A phenylalanine on a helix, beside a short loop of two serines and an arginine, is the landmark of this binding site. It belongs to a HEPN domain-containing protein from Micrococcales, the target here. The binder is a nanobody, a single antibody domain that reaches its target mainly through three loops, CDR1, CDR2 and CDR3.

Target sequence: MASKTLEIFNRLVAQTYELEAAASSAEVEGPPGIAPILRRSAFLLTVAALDSYFHERAISLLGECAKKGGEDAQRVASYVGKSVSEVSSDLGSSYIRLQLSFKTLVAPKNIDKFLMALGHSAEDAWLAVAFNLSSRPDRLRRYLEIVYDRRNQIAHEADWDVARFDFRPMERAHLEDCLLAVTNLVEKFDQYLEANK

Starting binder sequence: QVQLVESGGGSVQAGGSLRLSCAASGSLSSMNFLGWYRQAPGKQRELVAAIVDGTFIYYADFVKGRFTISRDNAKNTVYLQMNSLKPEDTAVYYCKADKRIGPDSLSSYSYWGQGTQVTVSS

Folding the sequences together gives this model.
């Protein structure tokens, strides 16, 4: 069963498909320089949707774990840097949301820490997700690192390539591969998280 | 394009064994994923076992050491050895091969076989 958070993610991604359609139209009808700008924007929004997915899943699942008490609550408290009483309280989800607002959950290391705070083996989780993507854990982790690095290049360097004295290319194939891969990854992570609540 | 043909299915009593074969019309050595799936009536297709990148092997939890996936590159064939079969293993078994669209892509072209029936009587 798909989570509500996955449903929201899919709606966010639908906006990026509209940006790709506009970019493709611009290549035919002009102006010629707008297509890569639209595709960089779509790429940033795709990564934002991915990060938002993990943030909202983390807030929800860690909140549930904190209410179980015991070792679960201790792991959540340690992860967010709060006391057990704070994370177990009626305001626990708000404390978790605030602390996570400073973390990027696209980076594989941060996903690992989130999974371990849930009491999961990060290794087993990545294996299960990779299994359902016809892939391997190291390939999934590397893909996320590449996506995260490209997002930082766009966000912090305006996608400028000093060595080329030009912008890095952003073509339809690059964006479409990212959209498909991120969508499939999120779907399989959601399946894993739902099956192992 | 690649065609996959499964064989070796049939009826067997509980506790018995079957060996499924998946013969490919194209080179399996170029495939990044080789897997066996099954689908029981009224259920969704589920992954049973897989070989990824030639050496990384997965088994579904329900396999519990009863099945072994293997390949023979010279014969261009993937196998599933199924031992200690149970009635709940009754399903159509499908072979799948994926070729990545590019070396860094998570997206693949997928090729499916027609399926072979496995029936396990109690």
């Amino acid at each position: 069963m798909a989570s509500k958070t996955l449903e929201i993610f899919n709606r966010l991604v639908a906006q990026t498909y509209e940006l790709e359609a506009a970019a493709s139209s611009a290549e035919v009808e002009g102006p010629p320089g707008i297509a890569p700008i639209l595709r960089r924007s779509a790429f940033l929004l795709t990564v934002a949707a991915l990060d938002s997915y993990f943030h909202e899943r983390a807030i929800s699942l860690l909140g549930e774990c904190a209410k179980k008490g015991g070792e679960d609550a201790q792991r959540v408290a340690s992860y967010v840097g709060k006391s057990v009483s704070e994370v177990s309280s009626d305001l626990g989800s708000s404390y978790i949301r605030l602390q996570l607002s400073f973390k990027t959950l696209v980076a594989p290391k941060n996903i690992d820490k989130f999974l371990m705070a849930l009491g999961h083996s990060a290794e087993d989780a990545w294996l299960a997700v990779a299994f359902n993507l016809s892939s391997r854990p190291d390939r999934l982790r590397r893909y996320l690192e590449i996506v995260y690095d490209r997002r930082n290049q766009i966000a912090h360097e305006a996608d400028w390539d000093v060595a080329r004295f030009d912008f890095r290319p952003m073509e339809r194939a690059h964006l479409e591969d990212c959209l498909l891969a991120v969508t499939n990854l999120v779907e399989k992570f959601d399946q894993y998280l739902e099956a192992n609540k | 394009q690649v065609q996959l043909v499964e064989s070796g299915g049939g009826s067997v009593q509980a506790g018995g064994s079957l060996r499924l074969s998946c013969a490919a019309s194209g080179s399996l050595s170029s495939m990044n994923f080789l897997g066996w799936y099954r689908q029981a009536p009224g259920k969704q297709r589920e992954l049973v076992a897989a070989i990824v990148d030639g050496t990384f092997i997965y088994y579904a939890d329900f396999v519990k050491g009863r099945f072994t996936i293997s390949r023979d590159n010279a014969k261009n064939t993937v196998y599933l050895q199924m031992n200690s079969l149970k009635p709940e293993d009754t399903a159509v078994y499908y072979c799948k091969a994926d070729k990545r669209i590019g070396p860094d892509s998570l997206s693949s072209y997928s090729y499916w076989g027609q399926g072979t029936q496995v029936t396990v009587s109690s």

Residues are counted straight along each chain as shown, not by an antibody numbering scheme. The landmark is the target's Phe131, and the loop is Ser134, Ser135 and Arg136. In the starting model, the binder's Leu47 and Tyr58 lie against Phe131, while its Asp53 forms a salt bridge with Arg136. CDR3 covers a second area, where the target offers Arg139 and Arg142, the acidic Asp177, and a greasy patch of Leu140, Tyr143 and Ala181.

Every structure and outcome below is computed; no experiment has checked any of them. Each mutant is compared with the parent, meaning the best design so far.

Problem: Do Phe56Asp and Ser107Leu together make this nanobody a weaker predicted binder? In the parent, Phe56 in CDR2 rests on the target's Leu127, Arg136 and Pro137. Ser107, late in CDR3, only grazes Asp177 and Leu180.

Solution: Yes, far weaker in the model, so the parent stays. The prediction no longer settles on one way of docking, and the new contacts can't be read. A likely factor is Phe56Asp, which puts a charge where a greasy ring met Leu127 and Pro137, but the pair is not separated here.

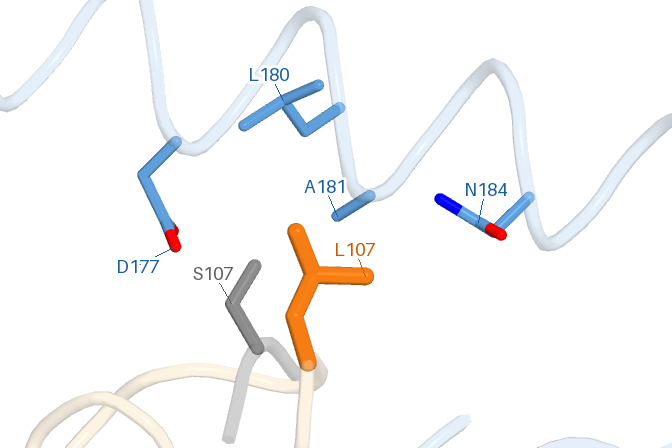
Ser107Leu near the target's Asp177, Leu180, Ala181 and Asn184, with the old side chain gray, the new one orange and target residues blue. In every panel, a dashed line is a polar contact in that particular model; a bond that most other predictions lack is treated as absent in the text.

Problem: Assess whether Arg100Trp, Ile101Leu and Ser107Leu, all in CDR3, damage predicted binding. Arg100 lies against the target's Arg139, two positive charges close together. Ile101 has no steady contact, and Ser107 makes only slight contact with Asp177 and Leu180.

Solution: They don't; predicted binding improves by a large margin, and this mutant becomes the parent. The Trp100 side chain hydrogen-bonds to the backbone of Ser134 and still lies on Arg139. Leu107 now packs against Asp177, Leu180 and Ala181, while Leu101 still touches nothing steadily. Relief of the clash between like charges probably helps, as may the greasier residue at 107, but the three edits share the credit.

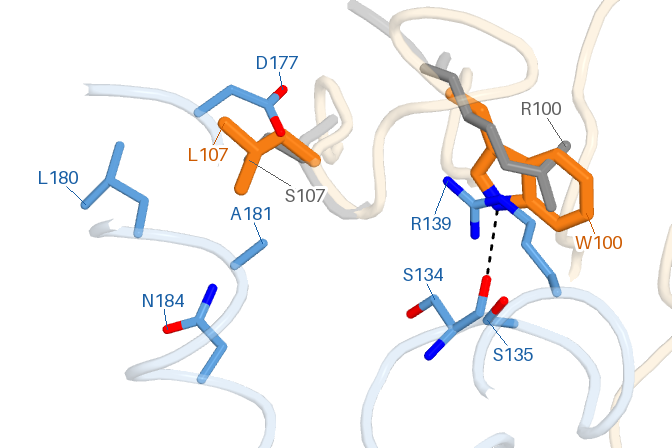
Arg100Trp and Ser107Leu, with the target's Ser134, Ser135, Arg139, Asp177, Leu180, Ala181 and Asn184.

Problem: Verdict on Asp98Glu, by prediction? Asp98 in CDR3 hydrogen-bonds to the target's Ser134 and packs against it.

Solution: Detrimental. The mutant is predicted to bind less well, and the parent stays. Glu98 keeps both the hydrogen bond and the packing, so the contacts don't explain the loss. The charge is unchanged too, which leaves the longer side chain as a possible cause.

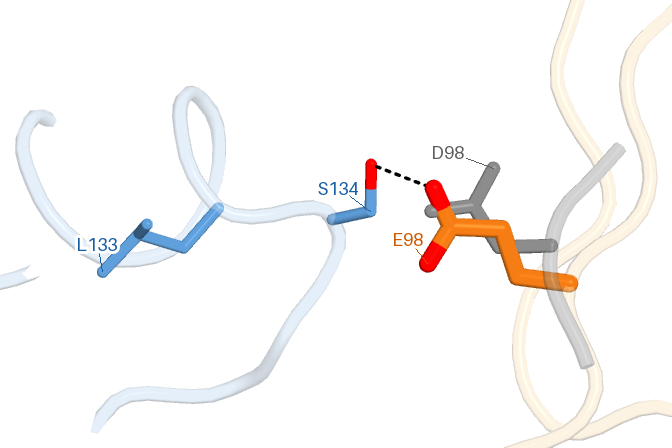
Asp98Glu beside the target's Leu133 and Ser134.

Problem: Does combining Asp104Tyr, Ser105Tyr and Leu107Ile make this a weaker predicted binder? All three sit in CDR3. Asp104 forms a salt bridge with the target's Arg142 and packs on Ile146. Ser105 hydrogen-bonds to Asp177, and its backbone to Arg139. Leu107 covers Asp177, Leu180 and Ala181.

Solution: Yes, much weaker by prediction, and the parent is kept. The model finds no dependable placement for the mutant. Losing the negative charge that faces Arg142 is a plausible contributor, though any of the three edits could be to blame.

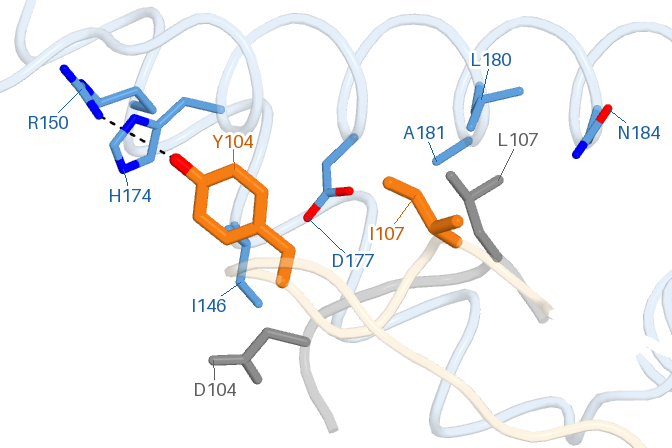
Asp104Tyr and Leu107Ile, with the target's Ile146, Arg150, His174, Asp177, Leu180, Ala181 and Asn184.

Problem: Assess whether Asn32Asp in CDR1 and Ser105Arg in CDR3 damage predicted binding. Asn32 has no steady contact. Ser105 hydrogen-bonds to the target's Asp177, and its backbone to Arg139.

Solution: They don't; binding is predicted to improve, and the mutant becomes the parent. Arg105 keeps the backbone hydrogen bond to Arg139 and forms a salt bridge with Asp177. Pairing opposite charges there is the likeliest benefit, since Asp32 still touches nothing steadily, but the edits were not tried apart. Elsewhere, Trp100 spreads onto Ser135 and Arg136, while Phe56 loses its hold on Leu127 and Phe131.

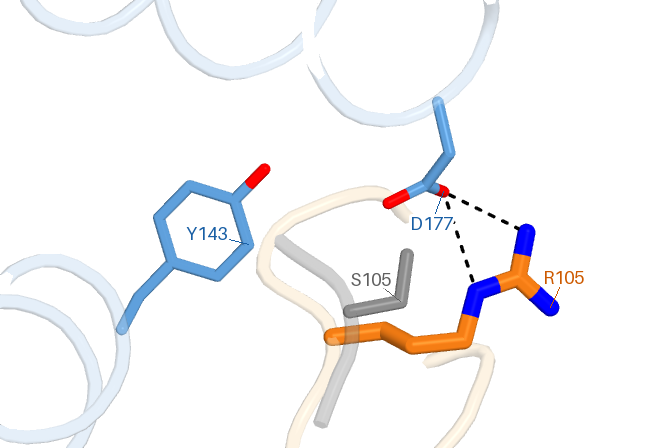
Ser105Arg facing the target's Tyr143 and Asp177.

Problem: Predicted verdict on Val52Asn with Leu107Trp? Val52 in CDR2 packs on the target's Phe131 and Arg136. Leu107 in CDR3 packs on Asp177, Leu180 and Ala181.

Solution: Detrimental, and heavily so in the model; the parent stays. The mutant has no reliable docked arrangement. Asn52 would bring a polar group to Phe131, and Trp107 is much bulkier than leucine. Either could hurt, and the result doesn't say which.

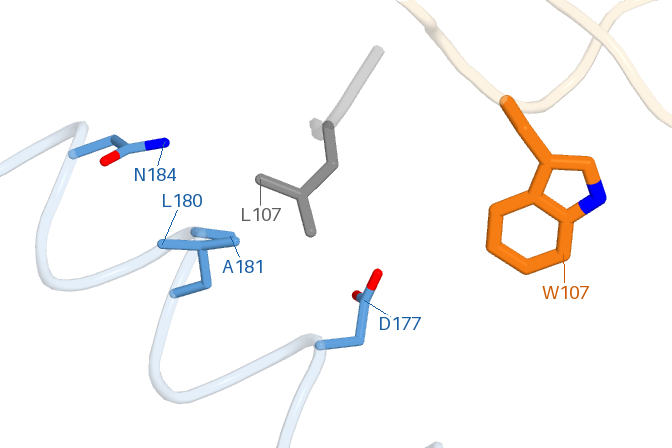
Leu107Trp laid onto the earlier design's pose, near the target's Asp177, Leu180, Ala181 and Asn184.

Problem: Does Leu106Trp make this a weaker predicted binder? Leu106 in CDR3 sits on the greasy patch, touching the target's Leu140, Tyr143, Ala181 and Leu185.

Solution: Yes, far weaker by prediction, so the parent remains. Yet Trp106 touches more of the target, adding Leu133, Asp177, Leu180 and Asn184, and its backbone hydrogen-bonds to Arg139. Contacts alone would not foretell this result. Some are lost nearby: Leu107 leaves Ala181, and Asp98 no longer packs on Ser134. The large ring may simply be too big for the place leucine fills.

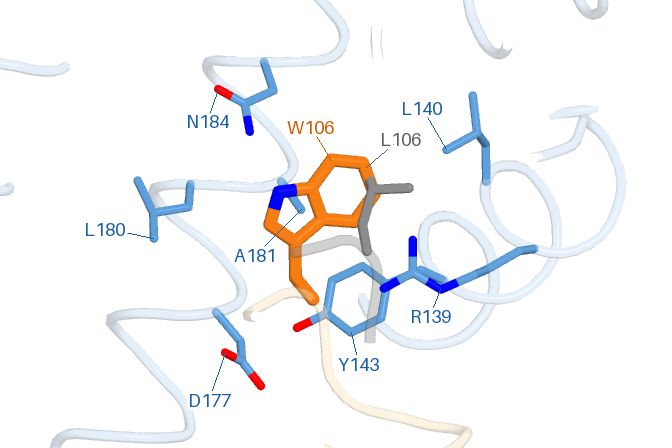
Leu106Trp among the target's Arg139, Leu140, Tyr143, Asp177, Leu180, Ala181 and Asn184.

Problem: Assess whether Asp53Asn, Asp98Ser and Arg105Tyr damage predicted binding. In CDR2, Asp53 forms a salt bridge with the target's Arg136. In CDR3, Asp98 hydrogen-bonds to Ser134, and Arg105 forms a salt bridge with Asp177 as well as a backbone hydrogen bond to Arg139.

Solution: They do; predicted binding suffers, and the parent is kept. The nanobody docks differently. Asn53 now meets Thr183 and Glu187, with its side chain hydrogen-bonding to the backbone of Thr183. Ser98 lies on Leu180, and Tyr105 has no steady contact. The edits remove three charges, two of them in salt bridges, which may be why the original placement is not held.

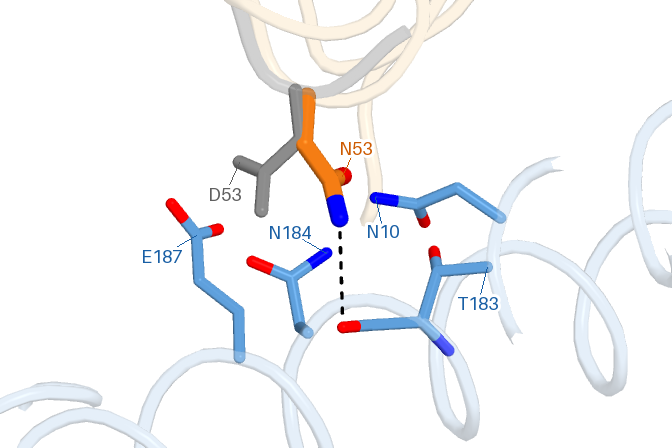
Asp53Asn in the new pose, with the old binder laid onto it, near the target's Asn10, Thr183, Asn184 and Glu187.

Problem: Verdict on Leu106Phe, by prediction? Leu106 packs on the target's Leu140, Tyr143, Ala181 and Leu185.

Solution: Detrimental, by a large predicted margin; the parent stays. Phe106 still covers Leu140, Tyr143 and Ala181, adds Leu180 and Asn184, and makes backbone hydrogen bonds to Arg139 and Asp177. It gives up Leu185. As with tryptophan here, the contacts look ample and don't account for the drop. Both replacements are aromatic and larger than leucine, so size is a reasonable suspect.

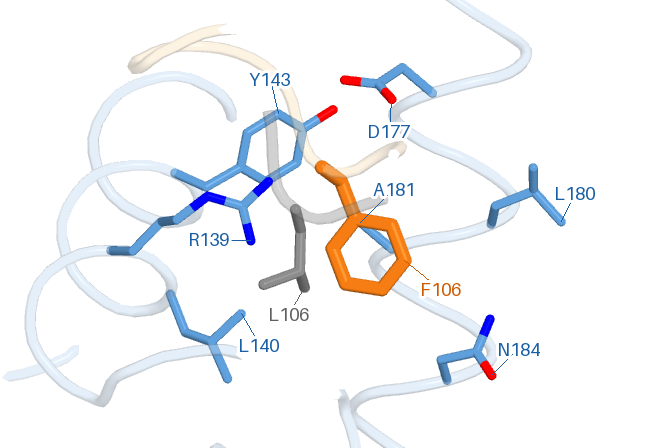
Leu106Phe among the target's Arg139, Leu140, Tyr143, Asp177, Leu180, Ala181 and Asn184.

Problem: Do Tyr58Glu, Arg105His and Leu107Ile together make this a weaker predicted binder? Tyr58 in CDR2 packs on the target's Phe131. In CDR3, Arg105 holds Asp177 by a salt bridge, and Leu107 packs on Asp177, Leu180 and Ala181.

Solution: Yes, far weaker in the model, and the parent is unchanged. No trustworthy docking emerges. Glu58 would set a charge against Phe131 in place of an aromatic ring, a likely handicap, but the blame can't be divided among the three.

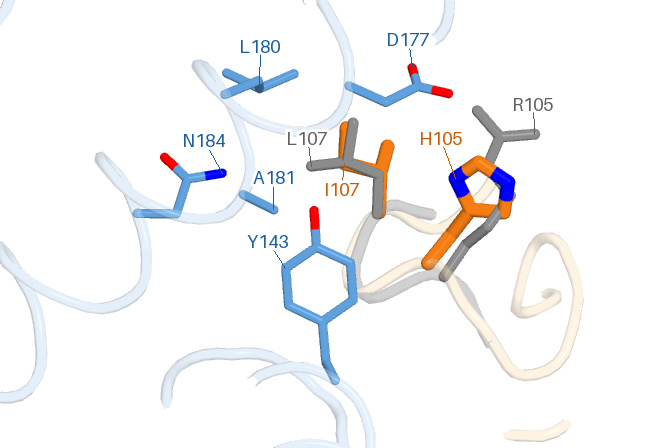
Arg105His and Leu107Ile, with the target's Tyr143, Asp177, Leu180, Ala181 and Asn184.

Problem: Assess whether Phe56Met damages predicted binding. In the current parent, Phe56 in CDR2 touches only the target's Arg136.

Solution: It doesn't; predicted binding improves, and this mutant is the new parent. Met56 packs on both Phe131 and Arg136, while Val52 and Asp53 no longer pack on Arg136. The edit stands alone, so the gain belongs to it. Greasy contact with Phe131 is the probable reason.

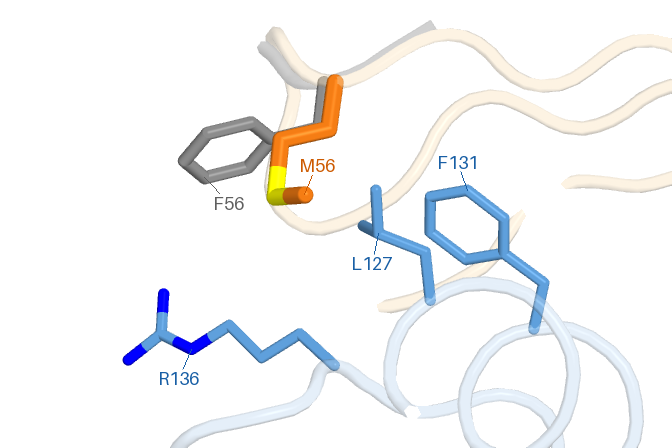
Phe56Met near the target's Leu127, Phe131 and Arg136.

Problem: Predicted verdict on Phe33Leu with Gly102His? Phe33 in CDR1 packs on the target's Ser134. Gly102 in CDR3 makes a backbone hydrogen bond to Arg139.

Solution: Detrimental, by a wide margin in the model; the parent stays. The docked position is no longer dependable. Histidine adds bulk where glycine has no side chain, and leucine lacks the aromatic ring of Phe33. Either change may matter, and they were not tested singly.

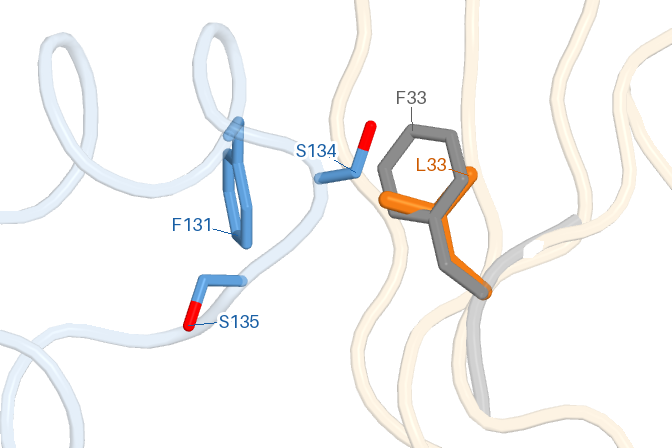
Phe33Leu laid onto the earlier design's pose, near the target's Phe131, Ser134 and Ser135.

Problem: Does combining Trp100Gln, Pro103Glu and Asp104Leu make this a weaker predicted binder? All are in CDR3. The Trp100 side chain hydrogen-bonds to the backbone of the target's Ser134 and packs on Ser135, Arg136 and Arg139. Pro103 skims Arg139 and Arg142. Asp104 forms a salt bridge with Arg142 and packs on Ile146.

Solution: Yes, far weaker by prediction, so the parent is retained. The model can't place the mutant with confidence. Gln100 lacks the broad aromatic surface and Leu104 lacks the charge that pairs with Arg142, so both are plausible causes within an unseparated trio.

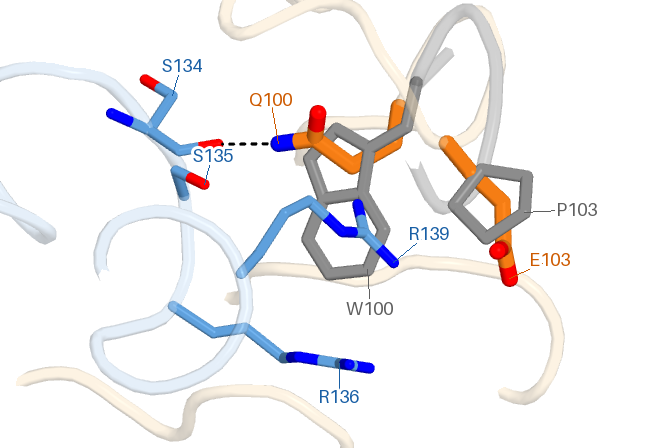
Trp100Gln and Pro103Glu, with the target's Ser134, Ser135, Arg136 and Arg139.

Problem: Assess whether Val52Ala, Thr55Val and Tyr109Ile damage predicted binding. Val52 in CDR2 packs on the target's Phe131. Thr55, also in CDR2, and Tyr109, at the end of CDR3, have no steady contact.

Solution: They don't; binding is predicted to improve, and the mutant becomes the parent. Ala52 packs on Phe131 and Arg136. Phe33 now also reaches Phe131 and Ser135, and Tyr37 hydrogen-bonds to Ser134. Val55 and Ile109 still lack steady contacts. The smaller alanine may let neighbors sit closer, but the other two edits can't be ruled out as contributors.

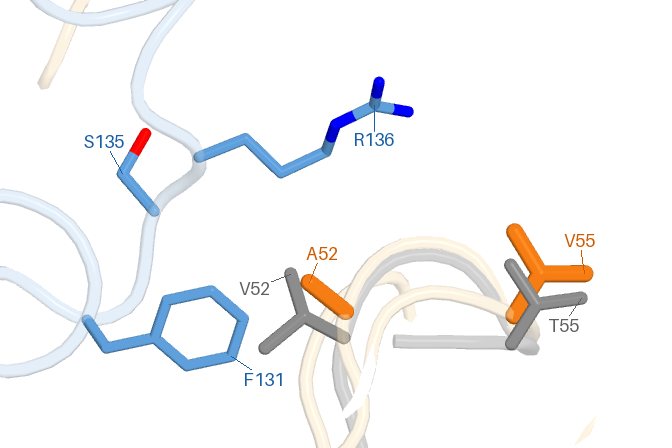
Val52Ala and Thr55Val, with the target's Phe131, Ser135 and Arg136.

Problem: Verdict on Lys96Thr with Arg105Asp, by prediction? Both are in CDR3. Lys96 hydrogen-bonds to the target's Ser134. Arg105 forms a salt bridge with Asp177, and its backbone hydrogen-bonds to Arg139.

Solution: Detrimental, with a large predicted loss; the parent stays. The model gives no firm docking. Asp105 would place a negative charge near the negative Asp177, a likely source of trouble, though Lys96Thr may contribute.

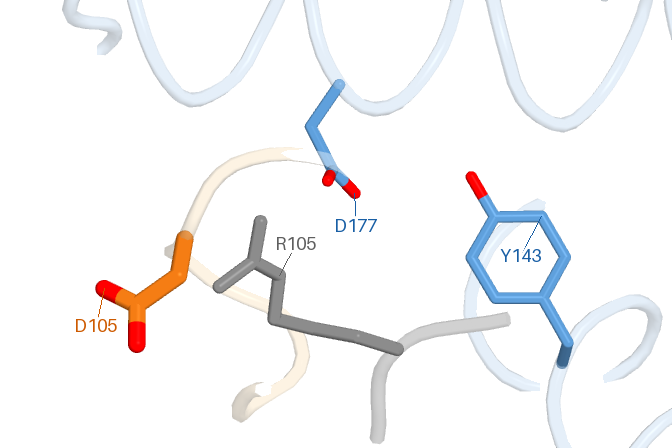
Arg105Asp laid onto the earlier design's pose, near the target's Tyr143 and Asp177.

Problem: Does Met56Phe make this a weaker predicted binder? Met56 in CDR2 packs on the target's Phe131 and Arg136.

Solution: No, predicted binding is about the same, and the parent is kept. Phe56 holds Arg136 but leaves Phe131, while Asp53 gains packing on Arg136. These shifts may roughly cancel. Methionine's earlier advantage over phenylalanine therefore seems to depend on the surrounding sequence.

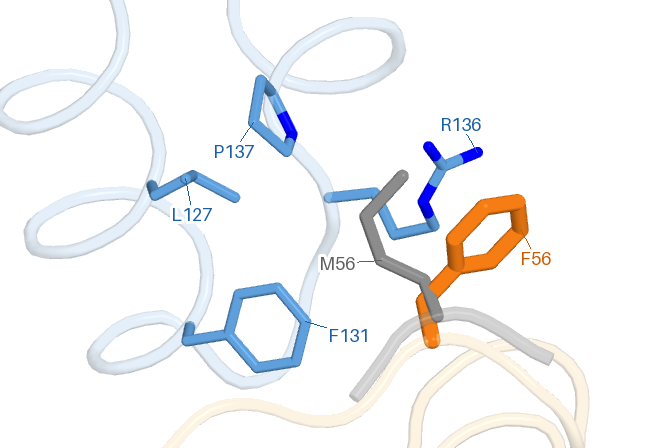
Met56Phe near the target's Leu127, Phe131, Arg136 and Pro137.

Problem: Assess whether Tyr58Trp and Leu107Tyr damage predicted binding. Tyr58 in CDR2 packs on the target's Leu127, Ala128 and Phe131. Leu107 in CDR3 packs on Asp177, Leu180 and Ala181.

Solution: They do; predicted binding suffers, and the parent stays. Trp58 keeps all three of its predecessor's contacts, but Tyr107 keeps only Leu180. Asp104 also loses its salt bridge with Arg142, and Leu106 loses Leu185. The weaker hold around CDR3 fits the decline, though the edits remain unseparated.

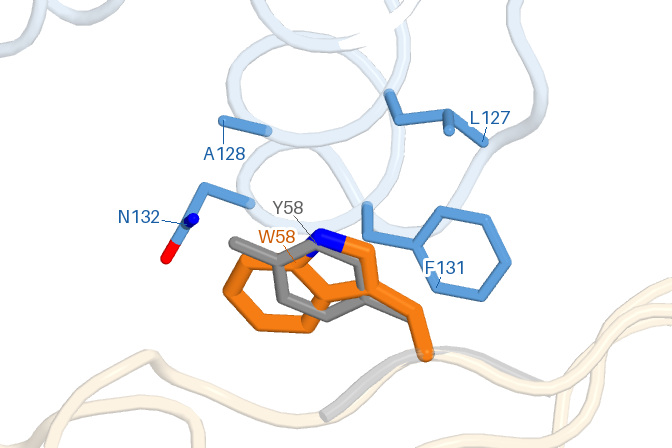
Tyr58Trp beside the target's Leu127, Ala128, Phe131 and Asn132.

The overall best is the mutant that brought in Val52Ala, Thr55Val and Tyr109Ile, on top of the edits kept before it. It is predicted to bind far better than the starting design, and its modelled interface is confident.

Final binder sequence: QVQLVESGGGSVQAGGSLRLSCAASGSLSSMDFLGWYRQAPGKQRELVAAIADGVMIYYADFVKGRFTISRDNAKNTVYLQMNSLKPEDTAVYYCKADKWLGPDRLLSISYWGQGTQVTVSS

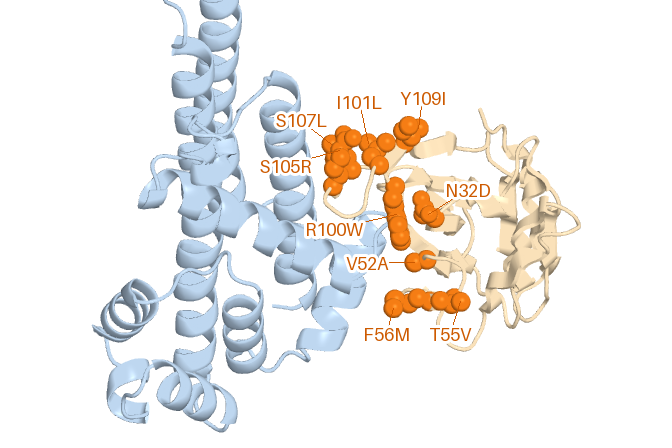
The whole final complex, target pale blue and binder pale orange, with side chains that differ from the start shown as orange spheres.

What does this target want from a binder? Around Phe131, the predictions favor a greasy, partly aromatic surface: Phe33, Leu47 and Tyr58, a small nonpolar residue at 52, and methionine or phenylalanine at 56. Charged residues at 56 and 58 appear only in mutants that fail badly, always with other edits. Beside that surface, Asp53 suits Arg136, while Lys96 and Asp98 serve Ser134. At 98, even glutamate is predicted to be worse.

In CDR3, the predictions favor a broad aromatic at 100 rather than a positive charge facing Arg139, an acid at 104 for Arg142, and a base at 105 for Asp177. Leucine is the best residue tried at both 106 and 107. At 106 the evidence is clean, since each larger aromatic fails on its own. At 107, isoleucine, tryptophan and tyrosine fail only in company, so that preference is less certain. Gly102 is best left alone for now, on the strength of one combined failure. The broader caution is to match charge and size before counting contacts: a larger side chain can touch more of this target and still be predicted to bind it less well.